Reshaping a minibinder against a phage NinX protein

The starting design is a 69-residue minibinder that lays two helices against a loop-rich patch of its target, a NinX family phage protein from Pseudomonas aeruginosa.

Target: MSETVEVKIWDLEGAALNWAVAFAENEEGLNVVPGWRMVALHNALYAPSSDWSQGGPLIEKHMVRTHYAADTEKRADAGCIAQTWRPYAEAYGRTLLIAACRAIVTAKLGETVNVPAELISMGGGE

Starting binder: SKHPSGKDKKEQAKLRAEMDVVDAKGVDVQAQMAEVGDSDPPRLARLKAEMKALVTEYVDLLKALEAVQ

Co-folded model of the target and the binder:
């Protein structure tokens, strides 16, 4: 068992977000590739937050509404909004897929999630 | 409750060495993807496809290593 870190959904991106989606979806065959900060289901790369072929079906499955925020001046990295409705969850992101994935995770797991520590970037190794 | 044999230890070392090679390739492809960003969509697509293949290879090696342990 690897260590986990509690992370706010707002801070989830990349592999940590992809892992959280797989966990929220109860996917089987979930593997972490920590050196690359990537996630696999069985032996296939899983990246719904950046791959429309994977994220699009999730948006449809969860009836996610996506749109652009009118007030993008607050944060350029949060200009996309996504909402689920059963239950209601709302999340933000710099892309529609990121926002949608965060909304799905929020709906299933709440506002924080424990993710494998090895998926959290600490920069270039200083 | 089995413990690894000398043959199993040699196979483990071989698989770990192969995983190290794949891991190094993945690091290099990730660096290229970061450099390209969205400036060259066809090249980025080829790099993403290469990453997908490397993930498959890495997980297959990991499963093979688990089977020997």
């Amino acid at each position: 068992m690897s260590e986990t870190v509690e992370v706010k959904i707002w801070d989830l991106e990349g592999a940590a977000l992809n892992w959280a989606v797989a966990f929220a979806e109860n996917e089987e065959g979930l593997n972490v590739v920590p050196g690359w900060r990537m996630v696999a289901l069985h032996n296939a790369l899983y990246a719904p937050s950046s791959d429309w072929s994977q994220g699009g079906p999730l948006i449809e499955k969860h009836m996610v509404r996506t749109h652009y925020a009118a007030d993008t001046e607050k944060r350029a990295d949060a200009g996309c909004i996504a909402q689920t409705w059963r239950p209601y969850a709302e999340a933000y992101g710099r892309t529609l897929l990121i926002a949608a994935c965060r909304a799905i995770v929020t709906a299933k797991l709440g506002e924080t999630v424990n993710v494998p520590a090895e998926l959290i970037s600490m920069g270039g190794g200083e | 409750s089995k413990h690894p044999s000398g043959k199993d230890k040699k196979e483990q070392a071989k698989l770990r060495a192969e995983m190290d090679v794949v891991d190094a390739k993945g690091v290099d492809v990730q660096a290229q993807m970061a450099e390209v960003g969205d400036s060259d969509p066809p090249r980025l697509a080829r790099l993403k496809a290469e990453m997908k293949a490397l993930v498959t290879e890495y997980v297959d090696l990991l499963k093979a290593l688990e089977a020997v342990q």

The binder surrounds target Trp36 with Val22, Asp23 and Gln30 from its first helix and Met51, Leu54, Val55 and Tyr58 from its second. The second helix also meets target Val33, Met38, Asn43, Leu45 and Asp51. All structures and binding outcomes here are computed, and none has been tested experimentally. Each design applies swaps to the best binder so far, the incumbent. Residues belong to the binder unless marked as the target's.

How does p.Gln30Asn + p.Leu62Thr alter recognition of the target? Gln30 rests against target Trp36 and hydrogen-bonds to its backbone, while Leu62 has no lasting contact. Predicted recognition worsens. The binder cannot be placed reliably. Asparagine may be too short to keep the bond, but either swap could be responsible.

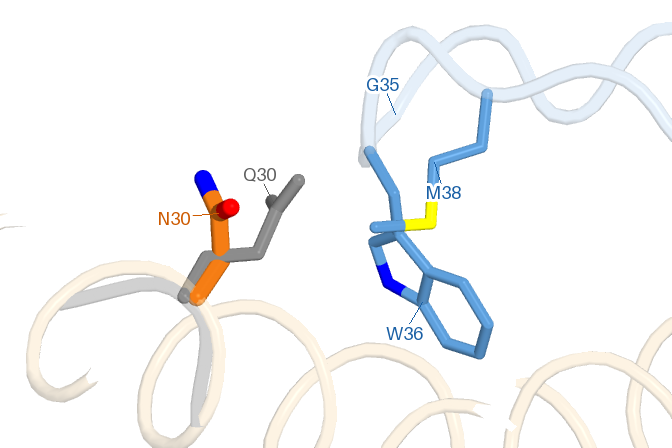
The p.Gln30Asn swap is overlaid on the earlier pose, with the old side chain gray, the new one orange, and target Gly35, Trp36 and Met38 blue. Each close-up shows one of several predicted models, with close polar atoms joined by dashes; the discussion ignores those that don't recur across predictions.

Glu66, late in the second helix, has no regular partner on the target. Could you say whether the binder attaches better after p.Glu66Arg? Yes, it is predicted to, and this design becomes the incumbent. Arg66 hydrogen-bonds to target Asn31, so its long, donor-rich side chain probably extends the interface.

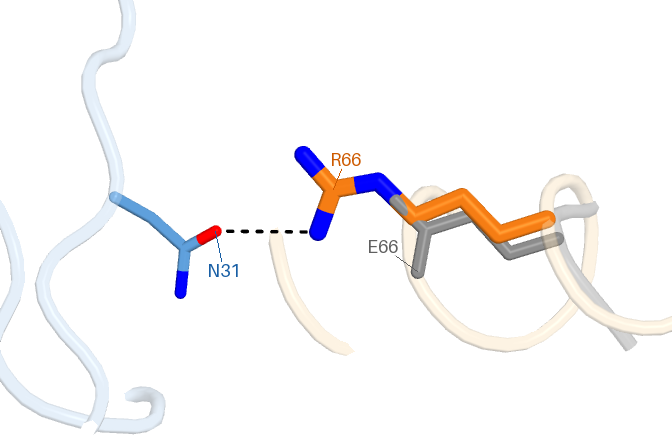
The p.Glu66Arg swap appears beside target Asn31.

Is p.Val59Asn + p.Lys63Tyr beneficial, detrimental or neutral? On the second helix, Val59 sits against target Asn43, and Lys63 grazes target His42 and Asn43. The prediction is strongly detrimental. No dependable pose emerges. Lost nonpolar packing at 59 or added bulk at 63 might explain it.

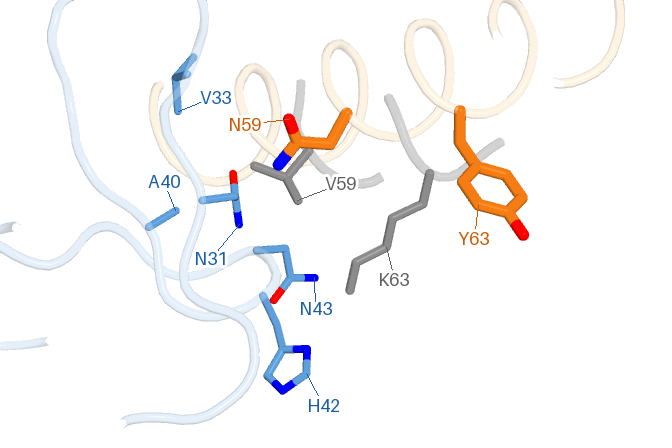
The swaps p.Val59Asn + p.Lys63Tyr appear with target Asn31, His42 and Asn43.

Up, down or flat: where does binding go after p.Met33Gln + p.Lys52Arg? Met33, on the first helix, makes no consistent contact, while Lys52, on the second, leans on target Leu45. Predicted binding goes up, and both swaps stay. Arg52 keeps the same partner and Gln33 gains none, so the contacts leave the gain unexplained.

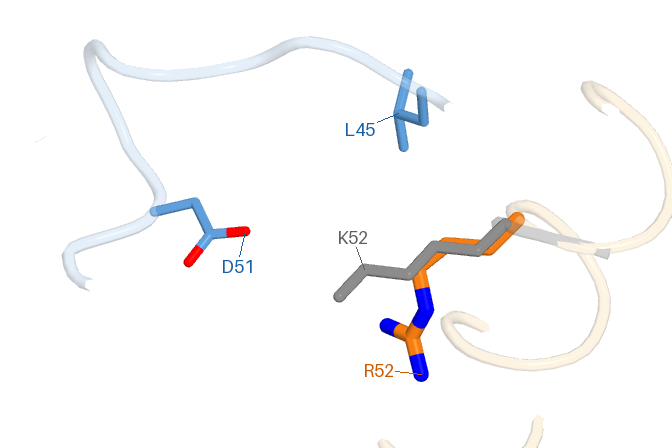
The p.Lys52Arg swap is shown with target Leu45 and Asp51.

Lys63 now skims target Asn31, His42 and Asn43. Is it fair to say that p.Lys63Asn outperforms the incumbent? Yes, in the model it does, and it takes over. Asn63 has no persistent contact, so the benefit may come from removing a long, charged side chain from the rim.

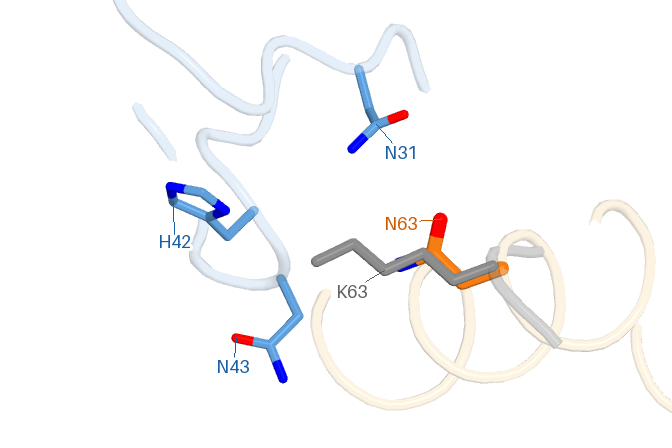
Target Asn31, His42 and Asn43 are drawn with p.Lys63Asn.

Does p.Arg52Lys + p.Arg66Glu make a better binder? Arg52 touches target Leu45, and Arg66 bonds to target Asn31. No, it is predicted to make a worse one, so both arginines stay. Lys52 keeps the packing and forms a salt bridge with target Asp51, but Glu66 loses the hydrogen bond. The earlier gain from Arg66 alone suggests that its removal contributes.

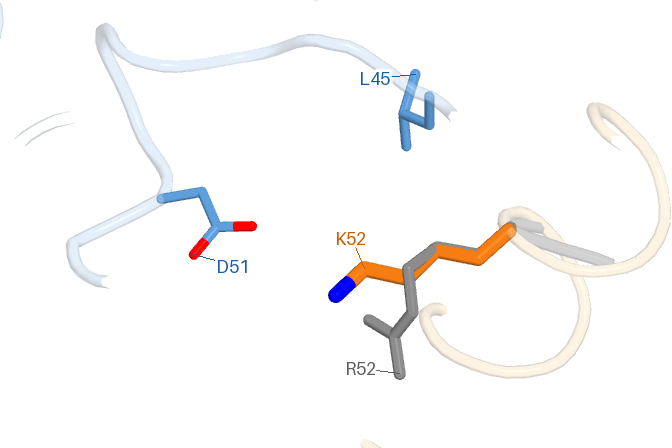
The p.Arg52Lys swap is shown with target Leu45 and Asp51.

How does p.Asp23Gln + p.Gln30Glu + p.Thr56Ser + p.Arg66Lys alter recognition? Asp23 and Gln30 hydrogen-bond to target Trp36, Thr56 to the backbone of target Asn43, and Arg66 to target Asn31. Computed recognition worsens sharply. The binder's placement becomes uncertain. Each swap looks mild, but together they may disturb hydrogen bonds across the site.

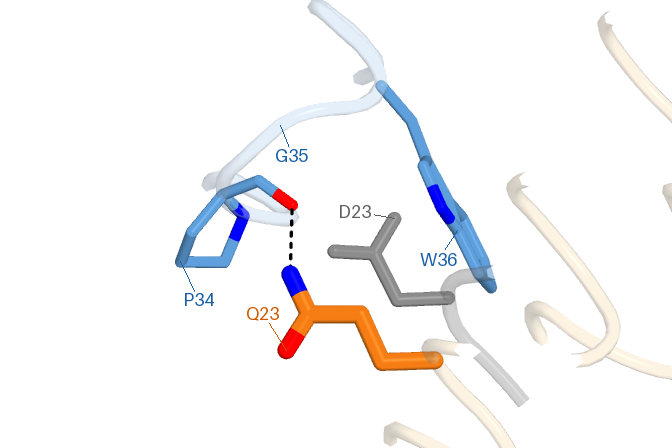
The p.Asp23Gln swap appears with target Pro34, Gly35 and Trp36.

Asp60, on the second helix, hydrogen-bonds to target Asn43. Would you say the binder attaches better after p.Asp60Phe? No, it is expected to attach less well. Phe60 finds no stable contact, probably because its ring cannot replace aspartate as an acceptor for the target's amide.

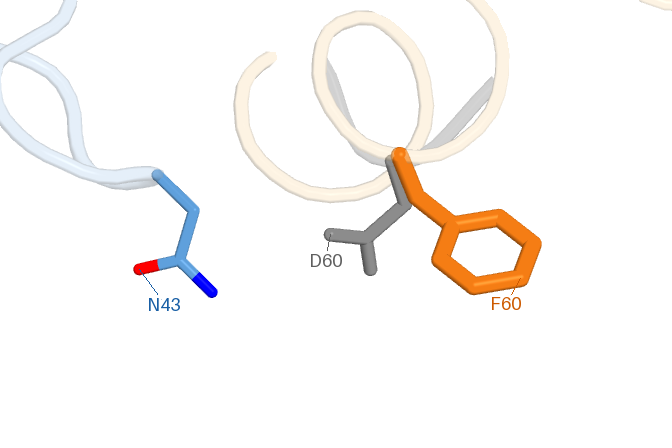
The p.Asp60Phe swap is drawn with target Asn43.

Which word fits p.Tyr58Lys + p.Val59Gln: beneficial, detrimental or neutral? Tyr58 lies against target Val33 and Trp36, and Val59 against target Asn43. Detrimental, by prediction. Both positions keep those partners. Lys58 adds target Pro34, and Gln59 bonds to target Asn31 and the backbone of target His42. However, Asp23 and Gln30 lose their hydrogen bonds to target Trp36, which may outweigh the additions.

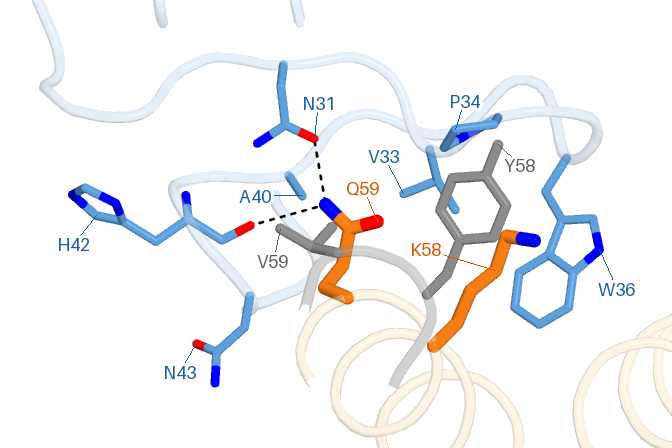
The swaps p.Tyr58Lys + p.Val59Gln appear with target Asn31, Val33, Pro34, Trp36, His42 and Asn43.

Is binding up, down or flat after p.Val27Met + p.Met51Ile? Val27, on the first helix, brushes target Trp36, and Met51 presses against target Trp36 and Met38. Modelled binding is down. Met27 meets target Gly35 and Trp36, and Ile51 keeps both partners, so the contacts offer no clear cause. Branched isoleucine may fit less comfortably than flexible methionine.

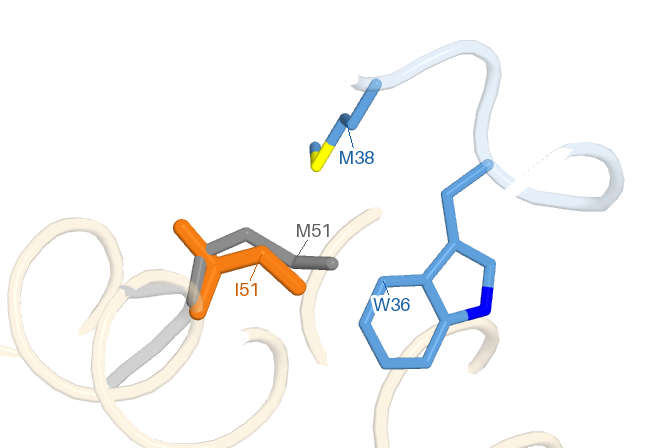
Target Trp36 and Met38 are drawn with p.Met51Ile.

Is it true that p.Met51Gln + p.Val59Phe outperforms the incumbent? Met51 spans target Trp36 and Met38, while Val59 meets target Asn43. No, it is predicted to underperform by a wide margin. The model settles on no trustworthy arrangement. Polarity at 51, crowding at 59 or both could be the cause.

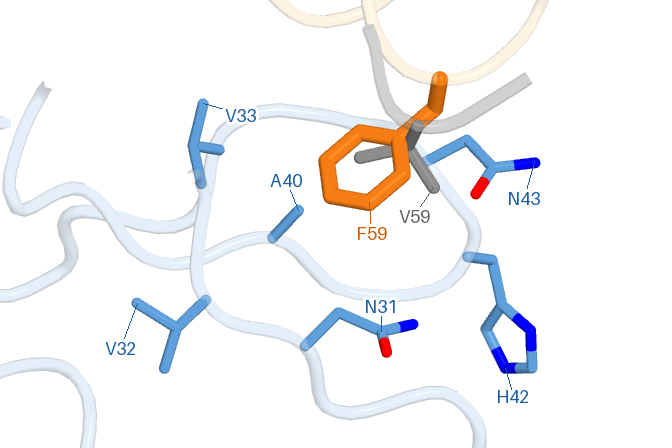
The p.Val59Phe swap appears with target Asn31, Val33, His42 and Asn43.

Does p.Gly26Ser + p.Met51Gln + p.Asp60His + p.Arg66Glu improve the binder? Gly26, on the first helix, scarcely reaches target Trp36, and Met51 contacts target Trp36 and Met38. Asp60 and Arg66 bond to target Asn43 and Asn31, respectively. No, predicted binding is far worse. Ser26 gains packing against target Trp36, but Gln51 and Gln30 lose theirs, and the bonds from 60 and 66 vanish, as do backbone bonds involving Asp23 and Gln30. These losses probably add up.

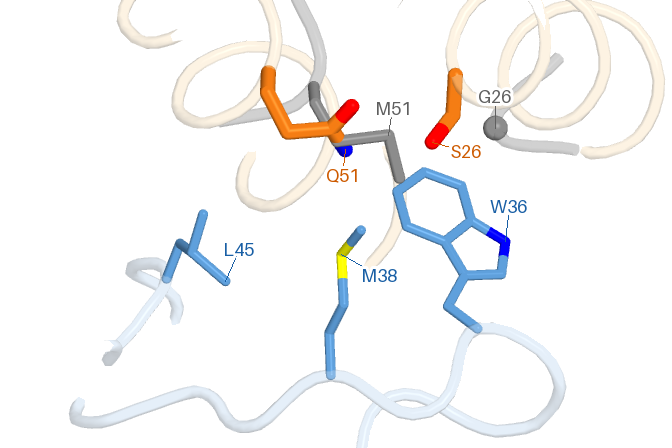
The swaps p.Gly26Ser + p.Met51Gln are shown with target Trp36, Met38 and Leu45.

How does p.Met51Ser alone alter recognition, given that Met51 nestles against target Trp36 and Met38? Predicted recognition worsens. Ser51 hardly reaches either. Other residues pick up packing, but Tyr58 loses its contact with target Trp36 and Asp23 its backbone bond there. Serine seems too small to fill this nonpolar space.

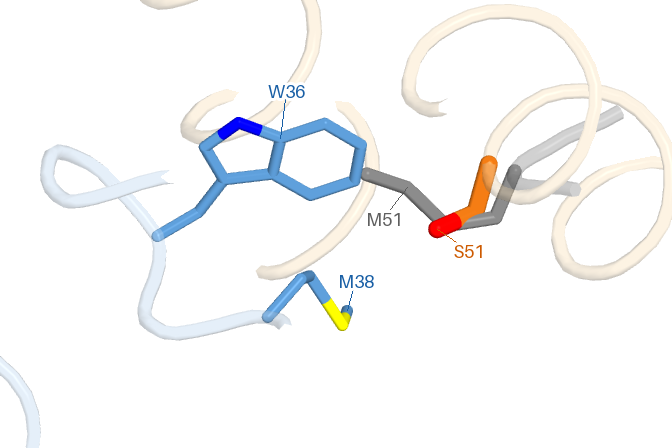
The p.Met51Ser swap appears beside target Trp36 and Met38.

Gln30 both touches target Trp36 and bonds to its backbone. Can you tell whether the binder attaches better after p.Gln30Phe? No, it is computed to attach much less well. Phe30 lies against target Met38 and Gly125 instead, while Val22 and Tyr58 lose hold of target Trp36. The ring cannot make the bond, and its bulk may shift the interface.

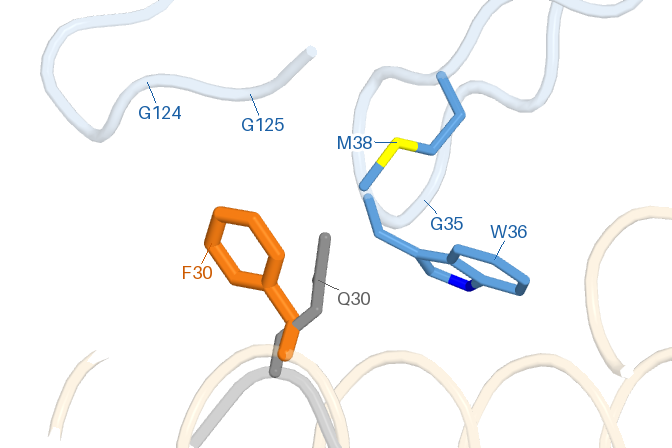
The p.Gln30Phe swap is drawn with target Trp36, Met38 and Gly125.

Would you call p.Asp23Ser + p.Arg52Leu + p.Leu54Pro + p.Arg66Tyr beneficial, detrimental or neutral? Asp23 and Leu54 engage target Trp36, Arg52 touches target Leu45, and Arg66 bonds to target Asn31. It is severely detrimental in the model. No convincing bound position is found. Proline may break the second helix, though its effect cannot be separated from the others.

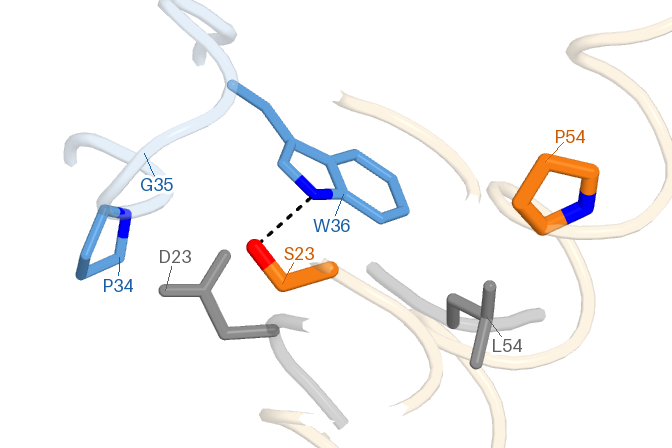
The swaps p.Asp23Ser + p.Leu54Pro appear with target Pro34, Gly35 and Trp36.

Up, down or flat: how does binding move after p.Asp8Glu + p.Asp23Glu + p.Gly26Lys + p.Val27Phe? All lie on the first helix, where Asp8 has no regular contact, Asp23 bonds to target Trp36, and Gly26 and Val27 graze it. Predicted binding is up, and the swaps are kept. Glu23 and Lys26 lie against target Trp36 and Leu62 gains target Pro34, while Glu8 and Phe27 have no lasting partners. The bonds from 23 disappear, and Gln30 and Met51 let go of target Trp36. Longer side chains covering the ring may compensate, but no swap can be credited individually.

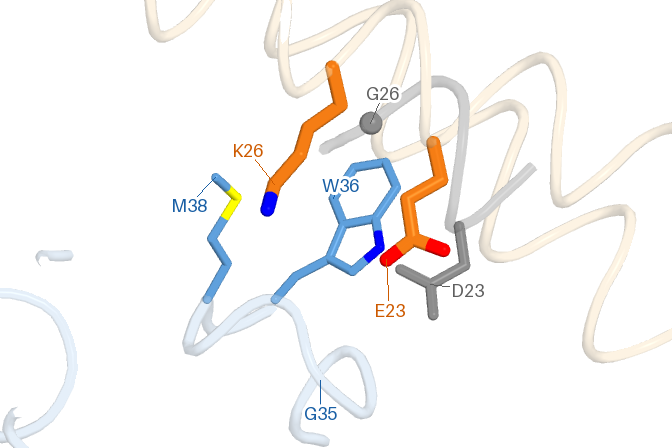
The swaps p.Asp23Glu + p.Gly26Lys are shown with target Gly35, Trp36 and Met38.

This design is the best overall, with a confidently modelled interface and far better predicted binding than the start. It carries p.Asp8Glu + p.Asp23Glu + p.Gly26Lys + p.Val27Phe + p.Met33Gln + p.Lys52Arg + p.Lys63Asn + p.Glu66Arg.

Final binder: SKHPSGKEKKEQAKLRAEMDVVEAKKFDVQAQQAEVGDSDPPRLARLKAEMRALVTEYVDLLNALRAVQ

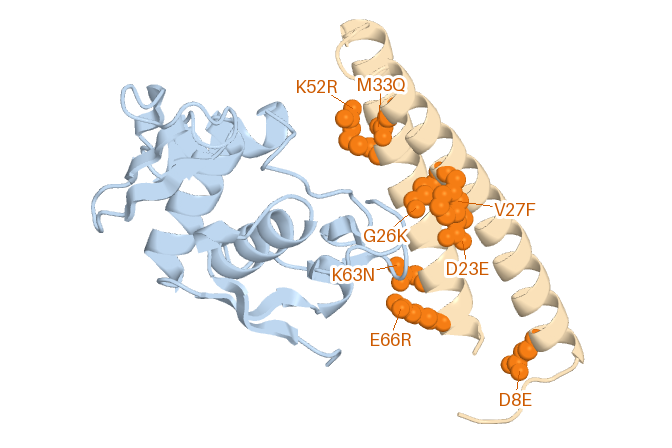
The final complex shows the target in pale blue and the binder in pale orange, with side chains changed from the start as orange spheres.

The predictions favor a binder that encloses target Trp36, using nonpolar Val22, Leu54 and Val55, aromatic Tyr58, and long side chains at 23 and 26. Hydrogen bonds to that tryptophan appear dispensable when such packing is present. Nearby, Tyr58 covers target Val33, Leu62 meets target Pro34, and Arg52 and Val55 meet target Leu45. Methionine is favored at 51, against target Met38. Around target Asn43, the preferred set is compact Val59 with hydrogen-bonding Thr56 and Asp60. At the rim, the predictions favor asparagine over lysine at 63 and arginine over glutamate at 66, although the bond to target Asn31 is not among the final contacts.

They disfavor serine at 51 and phenylalanine at 30 or 60. With less certainty, because those swaps come in combinations, they also argue against replacing Val59 or putting proline in the second helix.